# A nanobody against an FeS cluster biogenesis domain-containing protein

Our target was the FeS cluster biogenesis domain-containing protein from Eubacterium ventriosum.

Target sequence: MNIVEAKKLLDDAVKNERVVIFRLRNSSGKNLDVSFNGKITQVQVSENNITIYTTNEDDLVSFDYDYINGTNGKDYSKINFNTNDICLTVNIKH

Starting nanobody, numbered sequentially along the chain: QVQLQESGGGLVQPGGSLRLSCAASGFDVSRNAVGWFRQAPGKEREFVAASIAPIGKTNYADSVKGRFTISTDNAKNTVYLQMNSLNSGDTAVYYCAAPGNFKTMRRDESFYAYWGQGTQVTVSS

Here is the predicted structure of the unmutated complex.
């Protein structure tokens, strides 16, 4: 999965007014594992950054990443925005 | 290497004003998020305010909304917390914090990776 595919999944979730689950965790340990959900309203991509707006302005998500992986499934998609240490995961129920 | 240094704390009368500074090195405040937290004696550290400068968004705790204002000086790579109408409930050590790669205004301190050492604010008559 690349940024173009990830953007398309997120834009589809905006169009369909989906609530997504954000999860932030360490890739190397257990010291950080937090999550929250939000209905996404806008997605912006810039150089190595993803910014995702939700209906609650306080819960907007902006993340600087190095690489992307994930799965585009029939019932459920998972997008990982990765760095050496921290991963932001976006889970989308279709 | 990200470093944050708070300054501007002190003793102030009720109803008075104070401006805290958070000088940053190792990251650009104009491109990132900065938050403010505070800890009163015997209490858990609590969220005060946060901003994401590149998108012009701010978030304030209900207890400070309308009284406190975040601003930035990009030339000095510094974030300010202007505190007005201070009361005894504002007495605390104030910390600036930055989330790093995850730019956030979330209230949970666990989202913030970098912290300053704190500056004391005391409100007493």
């Amino acid at each position: 999965m690349n940024i173009v595919e990830a953007k398309k999944l997120l834009d589809d979730a905006v169009k369909n007014e989906r609530v997504v689950i954000f999860r932030l965790r360490n890739s190397s340990g257990k010291n950080l594992d937090v999550s929250f959900n939000g209905k996404i309203t806008q997605v912006q991509v810039s150089e190595n950054n993803i910014t995702i707006y939700t209906t609650n302005e306080d819960d907007l998500v902006s993340f600087d990443y190095d690489y992307i992986n994930g799965t585009n499934g029939k019932d459920y998609s998972k997008i990982n925005f990765n760095t050496n240490d921290i991963c932001l995961t976006v889970n989308i129920k279709h | 290497q990200v470093q944050l240094q708070e300054s501007g704390g002190g003793l102030v009368q009720p109803g008075g004003s104070l401006r805290l500074s958070c000088a940053a090195s190792g990251f650009d405040v104009s491109r990132n998020a900065v938050g403010w937290f505070r800890q009163a004696p015997g209490k858990e550290r609590e969220f005060v305010a946060a901003s994401i400068a590149p998108i012009g968004k701010t978030n304030y705790a209900d207890s400070v909304k309308g009284r406190f204002t975040i601003s930035t000086d990009n030339a000095k790579n510094t974030v300010y917390l202007q505190m007005n109408s201070l009361n005894s409930g504002d007495t605390a050590v104030y910390y600036c914090a930055a989330p790093g790669n995850f730019k956030t205004m979330r209230r949970d301190e666990s989202f913030y990776a970098y912290w300053g050492q704190g500056t004391q604010v005391t409100v007493s008559s």

All the structures were modelled, and the effects on binding were predicted from those models rather than measured.

## CDR3 and its neighbours

We began with F102→M, R106→E and S110→N in the binder. F102 lay against the target's L24, F36, V61 and F63, R106 touched its F36 and formed a salt bridge with its D59, and S110 grazed its L32 and V34. For this target, the variant was a worse predicted binder than the starting design. No reliable pose emerged, though a glutamate facing D59 would plausibly be repelled.

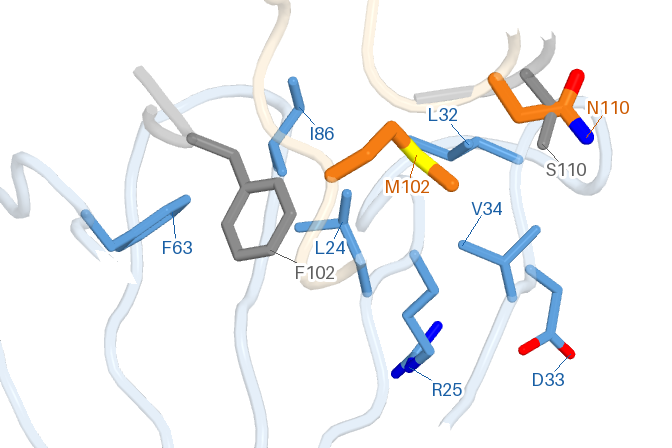
F102→M and S110→N, overlaid on the earlier pose near target L24, L32, V34 and F63, with old side chains gray, new ones orange and target residues blue. Only one of the repeated predictions is pictured each time, with dashes for its possible hydrogen bonds; the text counts only contacts that most of the models share.

R107→Y replaced an arginine that paired with the target's D58. Basically, it pushed predicted binding downward. The model could not place the binder with confidence, perhaps because tyrosine cannot supply that charge pairing.

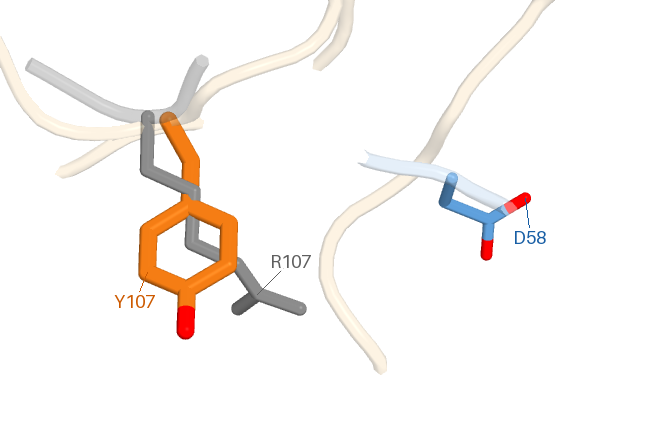
R107→Y beside target D58.

Next came I52→T, F102→M and F111→L. I52 rested on the target's L60, F102 on its hydrophobic patch, and F111 on its V34 and F36. With these mutations, the binder's modelled hold loosened. The pose was uncertain, but shrinking these nonpolar side chains together probably left too little to cover the patch.

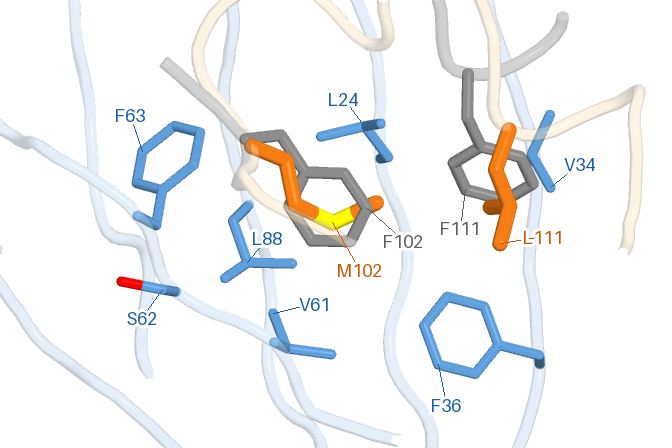
F102→M and F111→L among target L24, V34, F36 and F63.

We then tried N101→D, K103→L and M105→F. N101 touched the target's F63 and made a backbone hydrogen bond with its D64. K103 bonded backbone to backbone with target S62 and formed a salt bridge with D64, while M105 leaned on target D58. Computationally, this variant bound less favorably than the starting design. It had no dependable pose, and adding an acid while removing a base near D64 may have hurt.

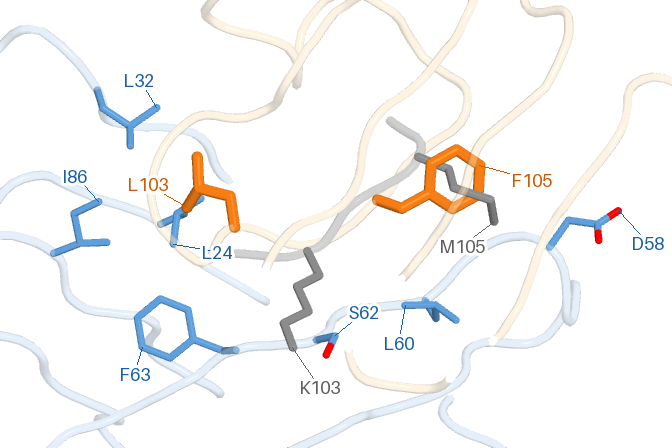
K103→L and M105→F near target D58, L60 and S62.

M105→L alone changed the residue leaning on the target's D58. The result was likely on par with the starting design, which we kept. Leucine only brushed D58, and the binder's N59 lost its contact there, suggesting that neither contact mattered much.

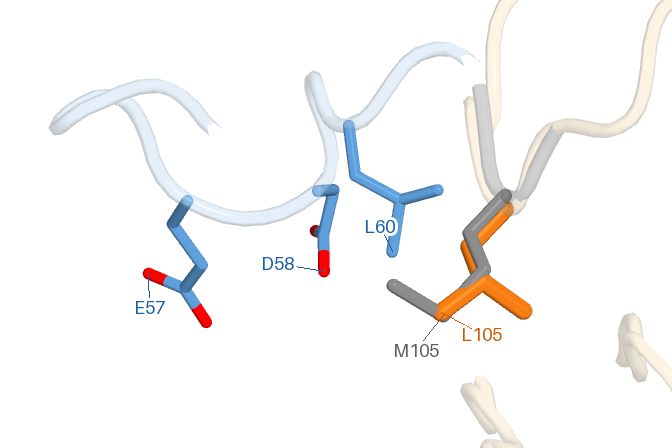
M105→L near target E57, D58 and L60.

## Position 101 and the target's acidic edge

N101→R, F102→N and R106→L altered the residues meeting the target's D64, hydrophobic patch and D59, respectively. Under these mutations, the interface was predicted to weaken. No convincing pose was found. A small polar asparagine seemed ill suited to the patch, and leucine could not pair with D59.

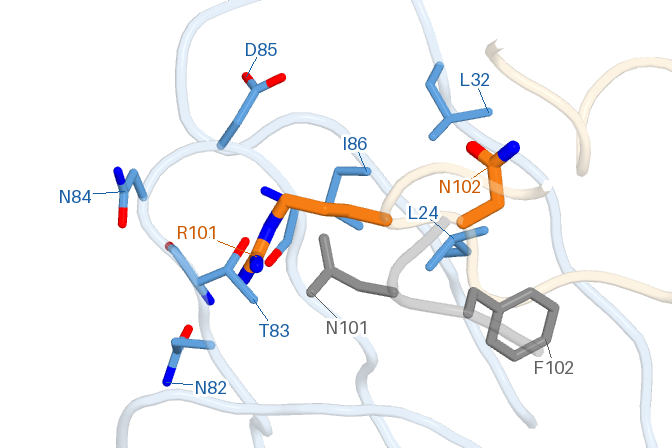
N101→R and F102→N, overlaid on the earlier pose near target L24, L32, T83 and I86.

Another variant combined N101→R, M105→L and S110→E, at positions touching the target's F63 and D64, its D58, and its L32 and V34, respectively. Against this target, it was a better predicted binder, and it became the working design. R101 kept the backbone bond to D64, added another hydrogen bond to that backbone, touched target T83 and reached target D66 for a salt bridge. E110 settled against V34, while L105 made only light contacts. Arginine's length and charge offered a plausible explanation, though it was not isolated here.

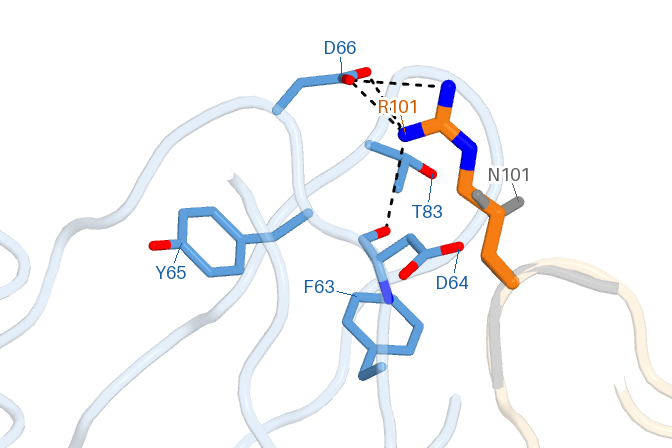
N101→R near target F63, D64, D66 and T83.

From there we made N32→R, R101→D and K103→L. N32 had skimmed the target's D64, while R101 and K103 formed salt bridges with its D66 and D64. In short, predicted binding went down. R32 found no lasting partner, L103 kept the S62 contacts without the salt bridge, and D101 sat near the target's like-charged D85. F102 also slipped off target V61 and F63. New contacts from the binder's T104, R106 and R107 apparently did not compensate.

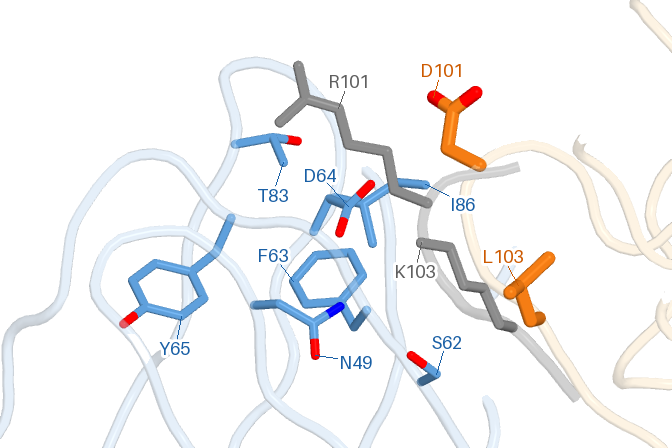
R101→D and K103→L near target S62, F63, D64 and T83.

D28→T, R101→A and E110→S changed a residue with no steady contact, the partner of target D66, and the residue on target V34. With them, the computed grip slackened. T28 stayed clear of the target, and S110 only grazed it. A101 kept the backbone bond and touched target F63, but could not reach D66. That loss may have outweighed the salt bridge R107 regained with target D58.

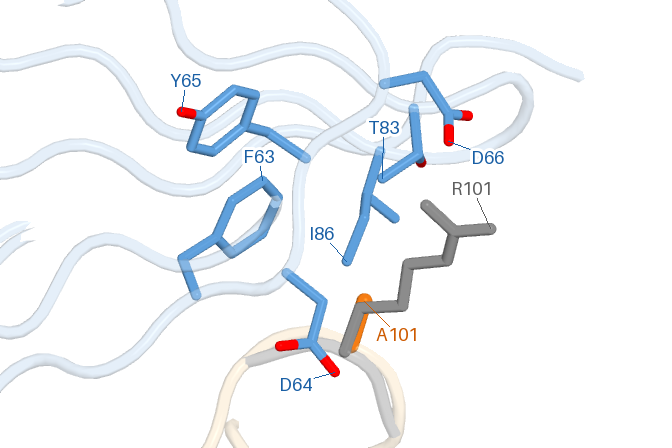
R101→A near target F63, D64, D66 and T83.

## CDR1, CDR2 and the rim around CDR3

D28→T, R31→D and P54→F all replaced residues with no steady target contact. Computationally, this variant bound more favorably than the working design and took its place. T28 and D31 remained out of contact, and F54 just brushed the target's N49, T51 and S62. Such light contacts did not clearly explain the gain.

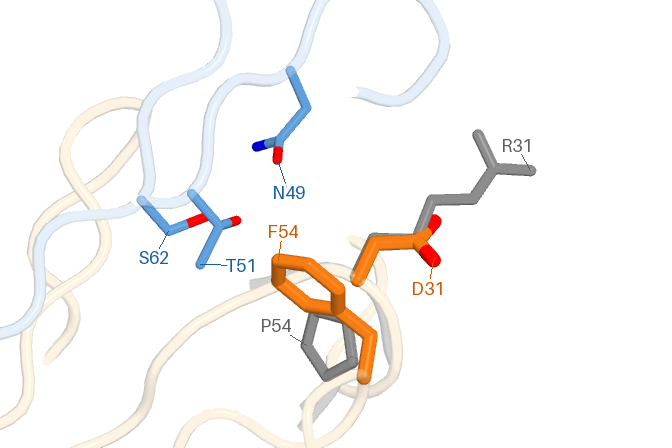
P54→F and R31→D, with target N49, T51 and S62.

We followed with N59→K, F102→M and E110→P, where the old residues lay on the target's D58, hydrophobic patch and V34, respectively. This was likely a poorer binder than the working design. Yet K59 added a salt bridge to D58, M102 and P110 kept their predecessors' partners, and R101 gained target F63 and I86. The contacts did not explain the decline, though methionine might fill the patch less snugly, or proline might strain the loop.

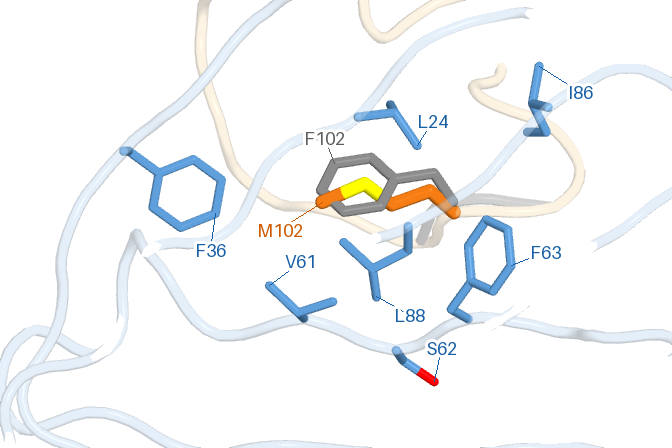
F102→M among target L24, F36, V61 and F63.

R101→S removed only the arginine that met the target's D64, D66 and T83. Under this mutation, the modelled interface became weaker. Serine kept just the backbone bond to D64, which pointed to the arginine side chain itself as a contributor.

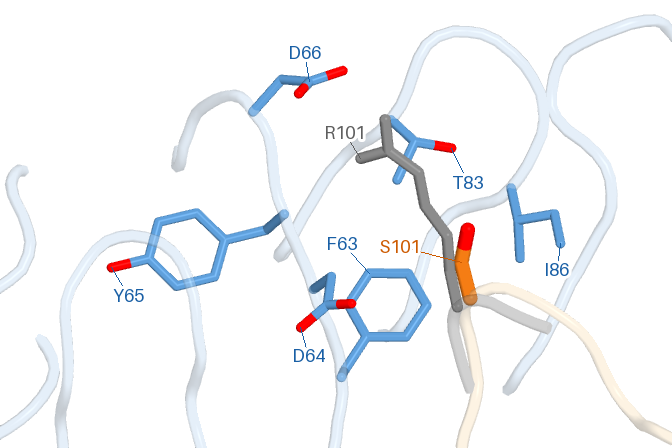
R101→S near target D64, D66 and T83.

Then came K57→L, L105→E and E110→R. K57 lightly touched the target's Y53, E57 and L60, L105 rested on its D58, and E110 on its V34. The variant was predicted to be a far worse binder of the target. It yielded no trustworthy pose, but losing a base near E57 and placing an acid beside D58 were both plausible penalties.

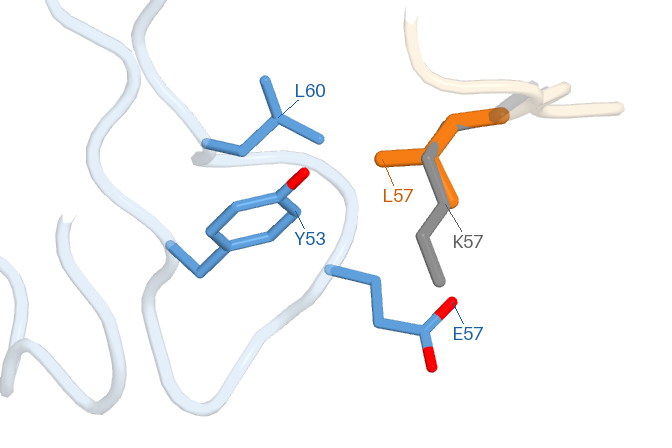
K57→L, overlaid on the earlier pose near target Y53, E57 and L60.

A33→L, R101→D and E110→S changed a residue without steady contact, along with the partners of target D66 and V34. Basically, they drove predicted binding sharply downward. The pose was unresolved. Charge reversal at 101 fitted the earlier losses there, although leucine might also have crowded the binder's own loops.

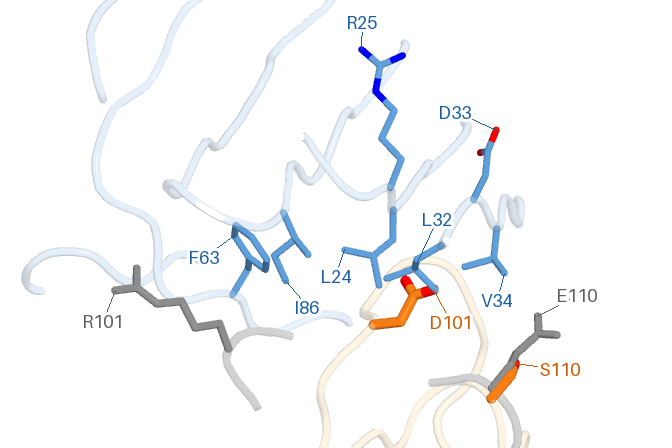
R101→D and E110→S, overlaid on the earlier pose near target L32, V34, F63 and I86.

## The base and middle of CDR3, and position 55

P99→Q replaced a proline that made no steady contact with the target. With it, the predicted hold tightened greatly, and this became the working design. Q99 made no steady contact either. However, F102 now reached the target's L88, and T104 hydrogen-bonded to the backbone of its D58 and L60. Removing proline's constraint may have let the loop seat better.

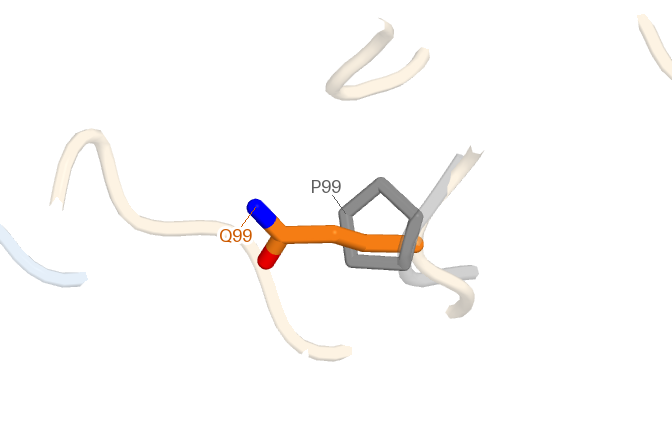
P99→Q, with no target residue close enough to be drawn.

On that background we tried K103→A, T104→I and E110→S. K103 held the target's S62 and D64, T104 bonded to its backbone, and E110 touched its V34. Computationally, this variant bound far less favorably. A103 kept only the backbone bond, and S110 made glancing contacts. I104 lost its hydrogen bonds and lay on target F36 and V61, while F102 left those residues for target L32 and I86. Isoleucine may have displaced the phenylalanine. The binder's N59 also lost a hydrogen bond to D58.

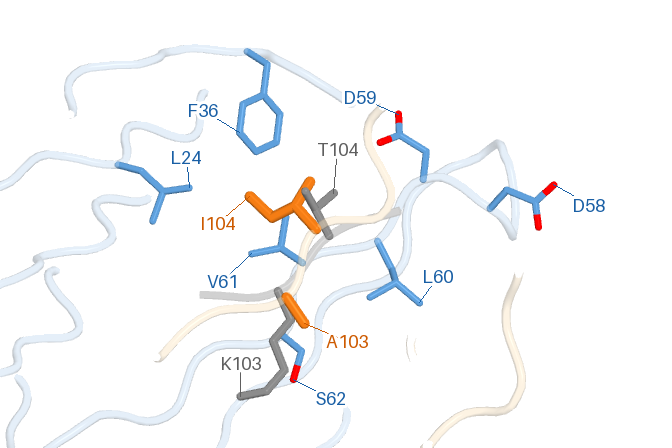
T104→I and K103→A near target F36, D58, L60, V61 and S62.

K103→L, T104→I and L105→F changed those first two positions again, plus a leucine that rested on the target's D58 and L60 and shared a backbone bond with D58. The result was likely a much poorer binder. No pose was convincing, but these nonpolar side chains could supply neither lysine's charge nor threonine's hydroxyl.

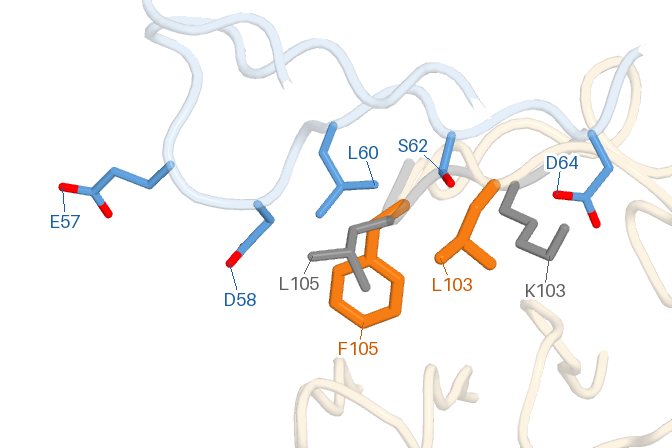
K103→L and L105→F near target D58, L60, S62 and D64.

I55→R replaced an isoleucine lying on the target's L60. Under it, the interface was expected to weaken. R55 turned toward target Q44, N49 and T51, hydrogen-bonding to the latter two, while the binder's I52 picked up L60. Exposed polar bonds must compete with water, and these probably did not repay the lost isoleucine contact.

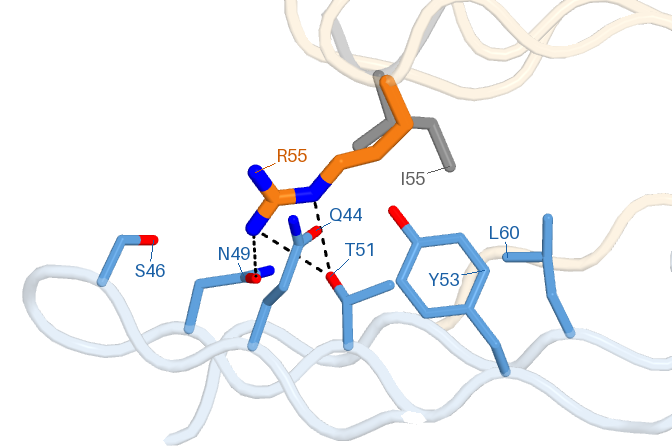
I55→R near target Q44, N49, T51 and L60.

## What this target wants

The best design carried D28→T, R31→D, P54→F, P99→Q, N101→R, M105→L and S110→E. It had a confidently modelled interface and was predicted to bind far better than the start.

Final sequence: QVQLQESGGGLVQPGGSLRLSCAASGFTVSDNAVGWFRQAPGKEREFVAASIAFIGKTNYADSVKGRFTISTDNAKNTVYLQMNSLNSGDTAVYYCAAQGRFKTLRRDEEFYAYWGQGTQVTVSS

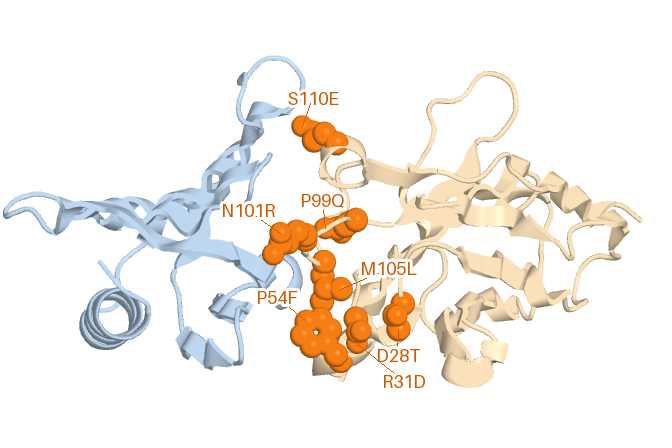
The final complex, with the target pale blue, the binder pale orange and side chains changed from the start as orange spheres.

The predictions favored a hydrophobic center flanked by positive charges. The binder's aromatic F102 and F111 covered the patch formed by target L24, V34, F36, V61, F63 and L88, with E110 also on V34 and nonpolar I55 on target L60. Around them, the binder's R101, K103, R106 and K57 paired with target D66, D64, D59 and E57, respectively.

They also favored a CDR3 able to hydrogen-bond along the target's backbone, with threonine at 104 and glutamine rather than proline at 99. Position 105 accepted methionine or leucine. The clearest single-mutation evidence supported Q99, R101, I55 and, in the starting design, R107. The other preferences came from contacts and combined mutations.

The predictions argued against acids facing the target's acidic residues, shrinking the phenylalanines, making 103 and 104 nonpolar, and trading the isoleucine at 55 for exposed hydrogen bonds.